# Minibinder variants against an N-acyl homoserine lactonase

The target is an N-acyl homoserine lactonase family protein from Pseudomonadota. Its site consists mostly of loops, with a few helical residues, and offers hydrophobic side chains, exposed backbone and several positive charges.

Target sequence: MPIDDLPCYEVFAVRYAWVDKQRGTNFVTCDHYDRSMPMDYFVWLIRNGEKLILVDTGFNEAAAHQRKRNFLRSPIDGLALLGVRPEQVTEVILTHLHYDHAGNIDLLPNARLHVQEKEMQYATGKYMKYHALCHAYTVEDVIDVLKGVYDDRVAFHDGDDTLYPGVELLLIGGHTMGLQAVRVHTRRGWVVLASDASHYYENMDQQSPFPIVFNVGDMLAGYEKLRRAAESTAHIVPGHDPEVMKRYPAWGAQDQGIVALHENPLPASPEKTHTP

Starting minibinder, 94 residues: SDDYEDYLLENAEDNIEKLGDEDAKKAVEELKADEEGKKKLLHYLTQFNFYYMQGLMTKEEAEAFAEGVAAGGEENDLKVKKVIQALTPVLYKN

The binder meets the site with helices 1 and 3. Each candidate is made from, and compared with, the parent sequence, meaning the best design so far. All structures and outcomes here are a model's predictions, plausible but untested by experiment.

## 1. D2G and Y4F

With D2G and Y4F together, predicted affinity rises. Binder D2, in a loop, only grazes target R67, and glycine makes no lasting contact. In helix 1, Y4 rests against target T25, H135 and I212, while F4 trades T25 for P211. Neighbouring binder E5 gains a salt bridge to target K21 and a hydrogen bond to T25. This candidate alone cannot separate the edits, and both are carried forward.

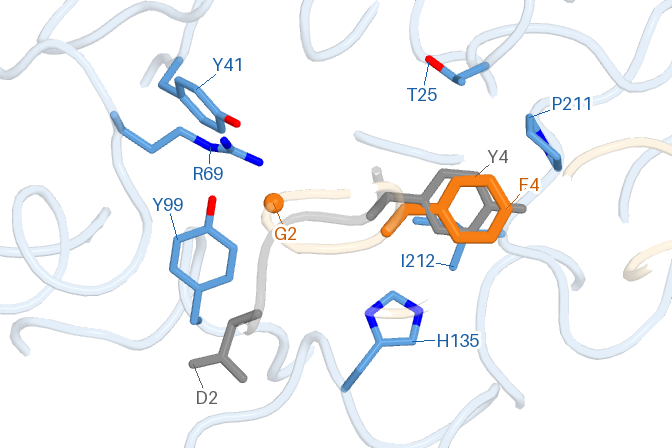
Y4F and D2G, with old side chains in gray, new in orange, and target residues including T25, R69, H135, P211 and I212 in blue. The close-ups each come from a single predicted structure, whose polar contacts are dashed; the discussion ignores those that don't recur across predictions.

## 2. P89E

P89E brings a large predicted gain. Neither residue holds a contact with the target from this position in helix 5. Proline disrupts helical hydrogen bonding, so replacing it may steady the fold. At the interface, binder Q54 gains hydrogen bonds to the backbone of target F214 and V216, and binder H43 replaces T46 in bonding to the backbone of target G24. E89 joins the parent sequence.

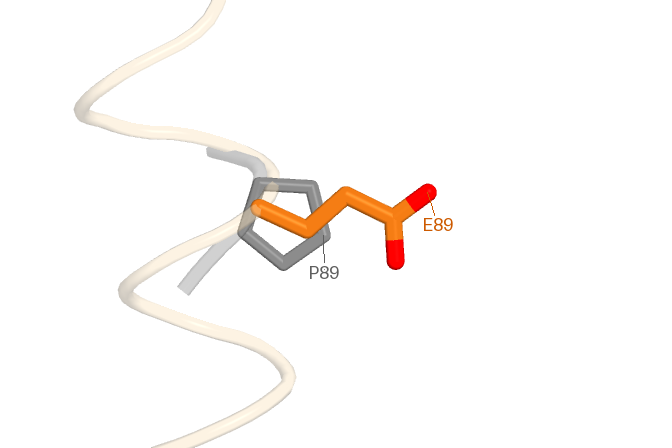
P89E, with no target residue near enough to be drawn.

## 3. F4R

Predicted affinity falls sharply with F4R. Arginine lies against the same target residues as phenylalanine, H135, P211 and I212, but the bonds that binder H43 and Q54 gained in candidate 2 disappear. A charged group probably suits this largely nonpolar patch poorly. F4 stays.

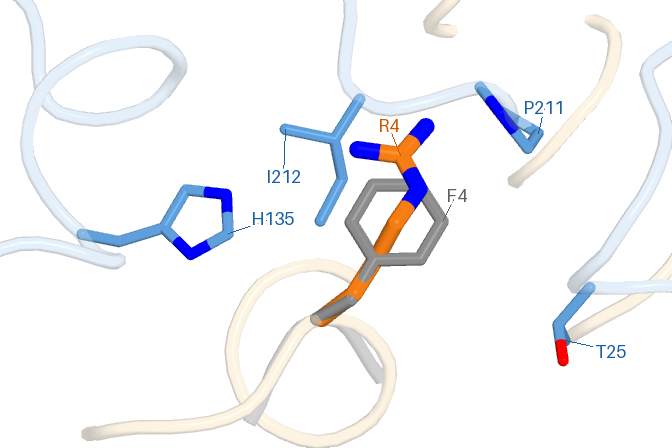
F4R beside target T25, H135, P211 and I212.

## 4. E5M and D6E

The candidate carrying E5M and D6E is much less likely to bind, by the model. In the parent sequence, these helix 1 acids pair with target lysines, E5 with K21 and D6 with K68. The variant cannot be placed reliably, so its contacts are unknown. Losing the charge at position 5 is a plausible cause, though D6E may contribute.

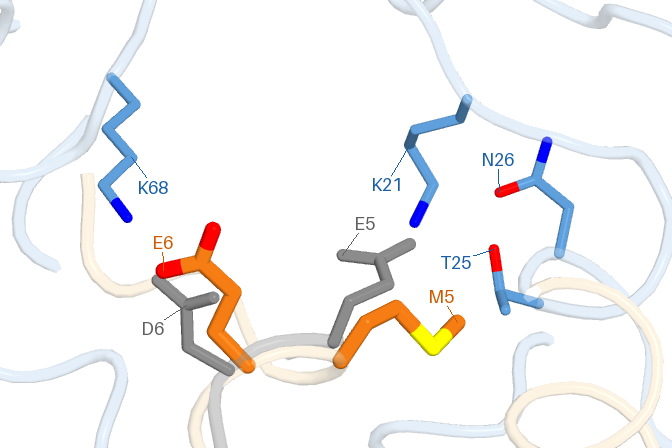
E5M and D6E laid onto the parent sequence's pose, near target K21, T25, N26 and K68.

## 5. F50K

F50K greatly reduces predicted binding. Binder F50, in helix 3, sits among target V28, V213 and V216, and with lysine the model finds no dependable arrangement of the complex. Burying a charge among valines is likely to be costly.

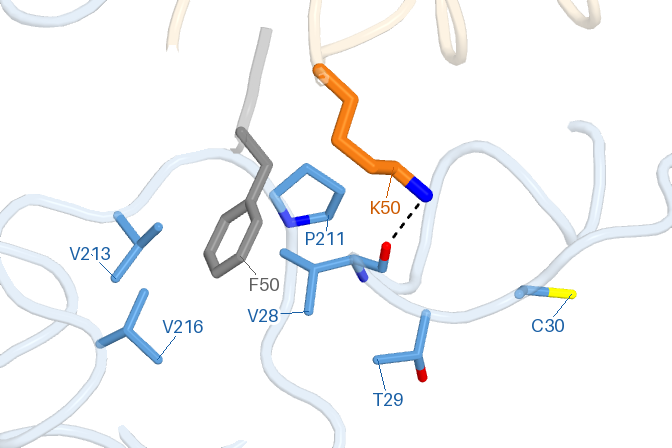
F50K with target V28, P211, V213 and V216.

## 6. E5D

Predicted affinity decreases with E5D. Aspartate keeps the salt bridge to target K21 and still touches T25, but no longer hydrogen-bonds to it. Binder Q54 also loses its bonds to target F214 and V216. Charge alone seems insufficient here, and the longer reach of glutamate probably matters.

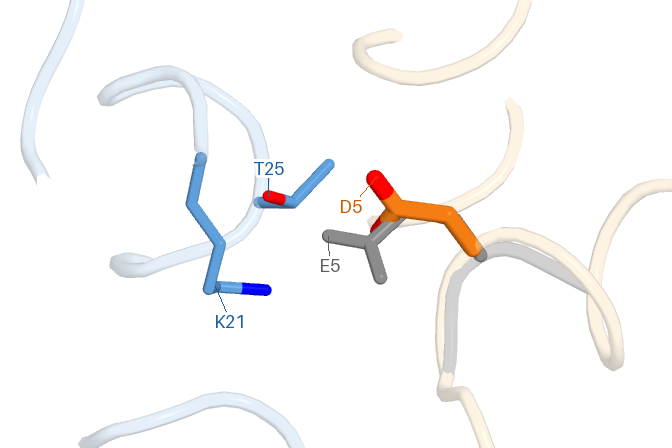
E5D next to target K21 and T25.

## 7. F4W and K39L

Combining F4W with K39L gives a large predicted loss. The bulkier W4 touches target A132 instead of P211, while binder E5 and Y7 lose their packing against target T25 and H135, respectively. In helix 3, L39 still meets target Q22 and D34 but lacks the backbone hydrogen bond that K39 makes to Q22. Tryptophan may crowd helix 1, although either edit could be responsible.

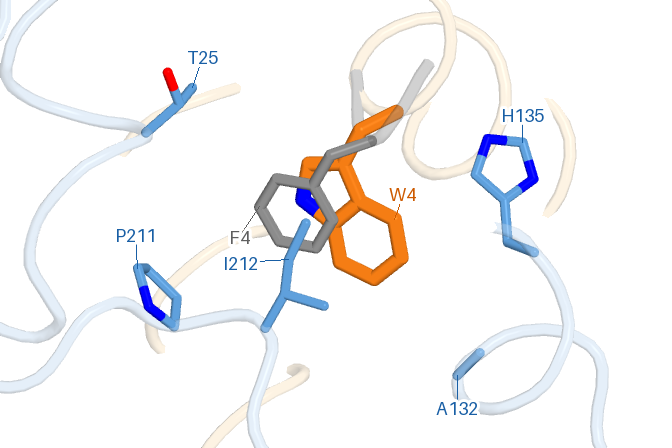
F4W among target T25, A132, H135, P211 and I212.

## 8. H43F

H43F leaves predicted binding essentially unchanged. Phenylalanine lies against target G24 and Y33 as histidine does, without the hydrogen bond to G24. Binder Q47 and Y51 lose contacts with target V28, while Q47 reaches target T29 and the binder's G2 backbone bonds to target H135. These shifts may offset one another. The parent sequence keeps H43.

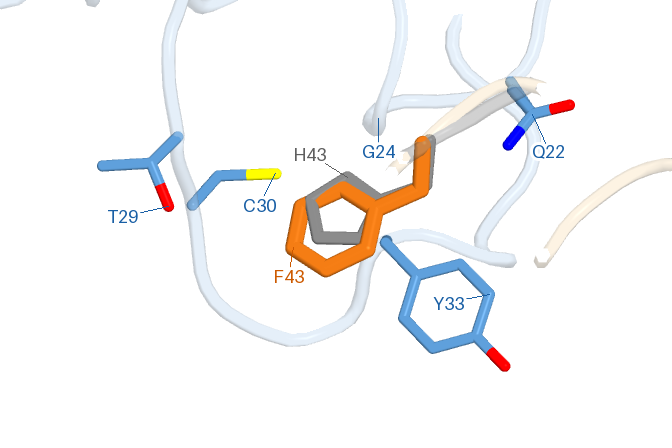
H43F near target Q22, G24, T29, C30 and Y33.

## 9. E10S

With E10S, predicted affinity holds about level. Binder E10, in helix 1, only brushes target H131, and serine has no persistent contact, so the position appears peripheral. The edit is not kept.

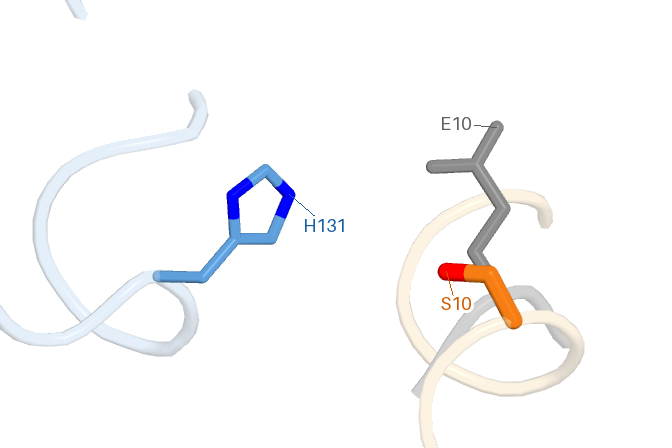
E10S beside target H131.

## 10. F4Y

F4Y produces a predicted loss. Tyrosine still covers target H135, P211 and I212, but binder Q54 loses its bond to target F214. The added hydroxyl may be unwelcome on this patch, as the charge of arginine seems to be. This single reversal suggests that Y4F contributes to the gain in candidate 1.

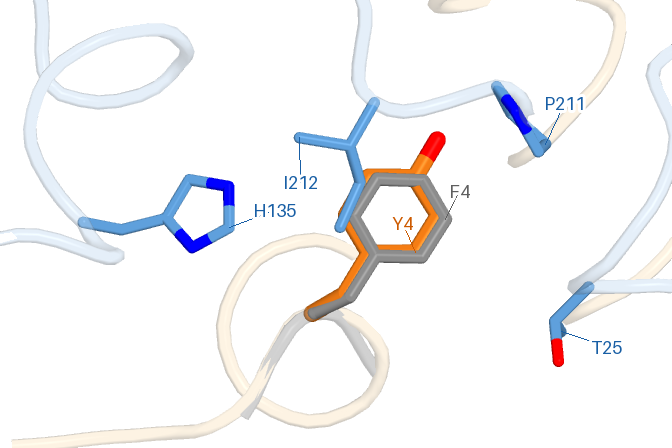
F4Y with target T25, H135, P211 and I212.

## 11. Q47H and F50I

When Q47H accompanies F50I, predicted affinity falls steeply. Binder Q47 bonds to the backbone of target V28, and H47 extends this to G24 and F27. The smaller I50 keeps target V28 and V213 but misses V216. In helix 1, E5 loses target T25 and D6 loses target K68. The added hydrogen bonds apparently do not make up for these losses, and neither edit can be singled out.

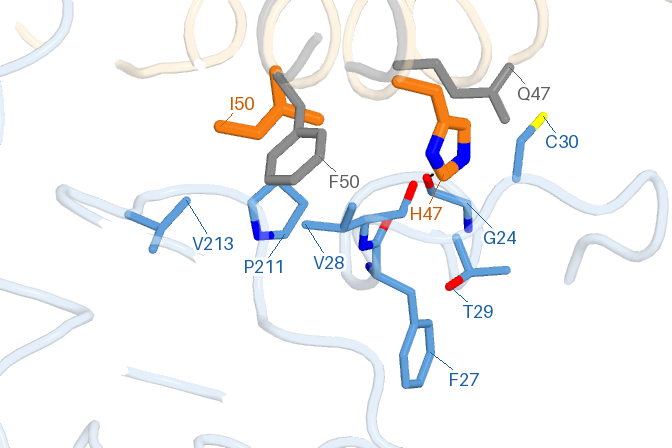
Q47H and F50I near target G24, F27, V28, C30 and V213.

## 12. D6E and Q54L

Predicted binding is much reduced by D6E with Q54L. E6 preserves the salt bridge to target K68. In helix 3, L54 still touches target V216, but its side chain cannot make glutamine's hydrogen bonds to the backbone of V213, F214 and V216. That loss is the likelier explanation, though Q54L is not tested alone.

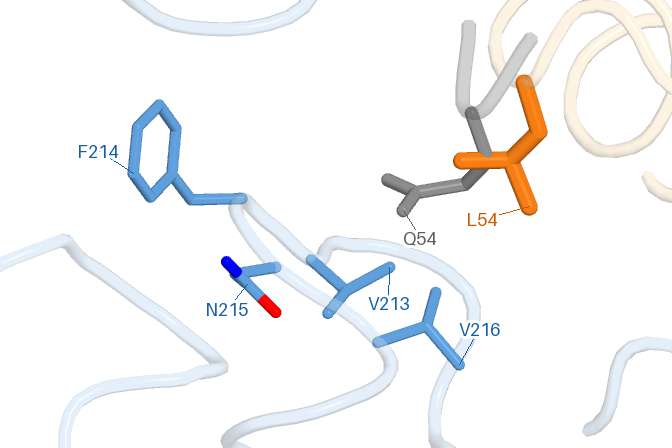
Q54L beside target V213, F214, N215 and V216.

## 13. D3E and F50I

D3E plus F50I makes the design far less likely to bind, by the model. In the parent sequence, D3 pairs with target R67 and F50 covers the target valines, but the variant has no trustworthy placement. F50I is shared with candidate 11, which casts suspicion on isoleucine without clearing D3E.

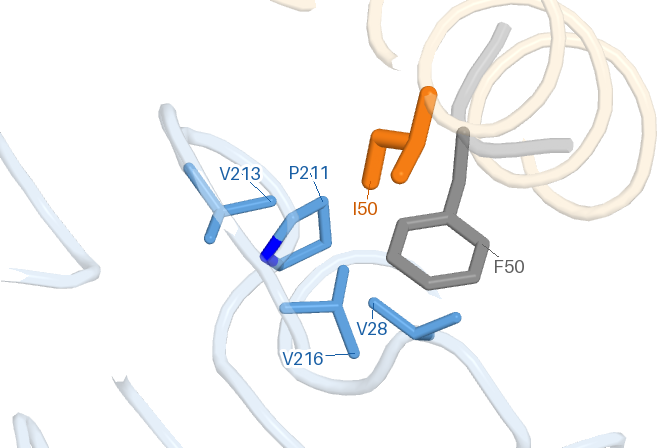
F50I among target V28, P211, V213 and V216.

## 14. K40R and H43L

A large predicted loss follows K40R and H43L. Binder K40 and H43 lean on target Y33, whereas R40 has no stable contact and L43 touches only G24, without a hydrogen bond. Binder D6 and K39 lose contacts too. Since F43 retains Y33 and is tolerated, uncovering this tyrosine may be the problem, through either edit or both.

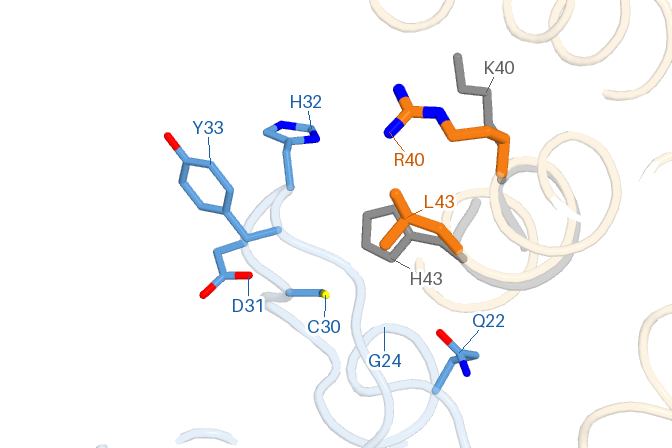
K40R and H43L with target Q22, G24, C30 and Y33.

## 15. E5T and F50Y

Predicted affinity decreases greatly with E5T and F50Y. Short, neutral T5 gives up target K21 and T25. Y50 keeps the valine contacts but brings a hydroxyl into nonpolar surroundings, and binder H43 separates from target G24. Both edits could carry a cost.

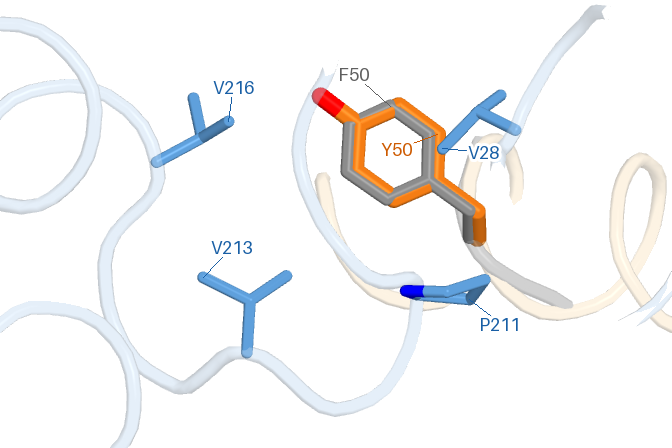
F50Y near target V28, P211, V213 and V216.

## 16. E5K and L42K

With E5K and L42K, predicted binding is strongly reduced. No reliable complex emerges. K5 would put a positive charge opposite target K21, and K42 adds another in helix 3, where leucine only skims target Q22 and T25. Repulsion is plausible, but each edit's share is unknown.

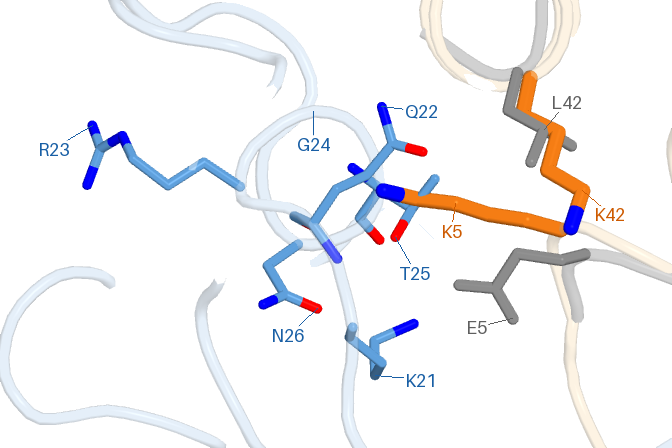
E5K and L42K laid onto the parent sequence's pose, near target K21, Q22, R23 and T25.

## The final design and what the target wants

The best design is candidate 2, which carries D2G, Y4F and P89E and has much higher predicted affinity than the start.

Final sequence: SGDFEDYLLENAEDNIEKLGDEDAKKAVEELKADEEGKKKLLHYLTQFNFYYMQGLMTKEEAEAFAEGVAAGGEENDLKVKKVIQALTEVLYKN

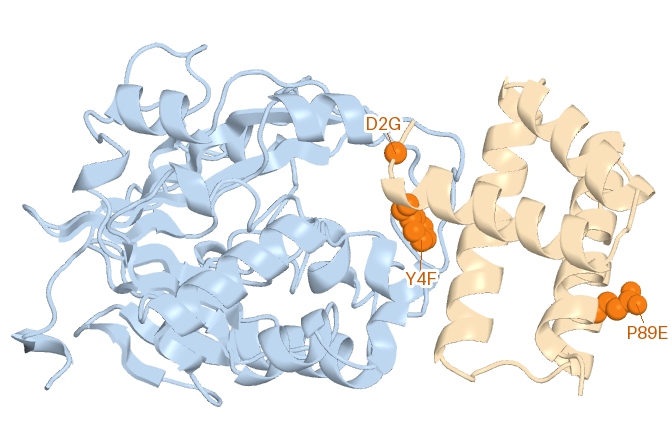
The final complex, with the target pale blue, the binder pale orange and side chains that differ from the start as orange spheres.

In binder helix 1, the predictions favor phenylalanine at position 4 against target H135, P211 and I212, and glutamate at 5 to reach target K21 and T25. The acids D3 and D6 pair with target R67 and K68, and binder Y7, never edited, lies against target H131, A132 and H135.

In helix 3, they favor phenylalanine at 50 among the target valines and a ring at 43, histidine or phenylalanine, against target Y33. Glutamines at 47 and 54 bond to exposed target backbone, and lysines at 39 and 40 add packing, though support for these comes from paired edits.

The predictions argue against a charge or hydroxyl at position 4, a shorter acid at 5 and lysine at 50, and probably against losing the acid at 5 altogether. Away from the interface, they strongly favor glutamate over proline at 89 in helix 5.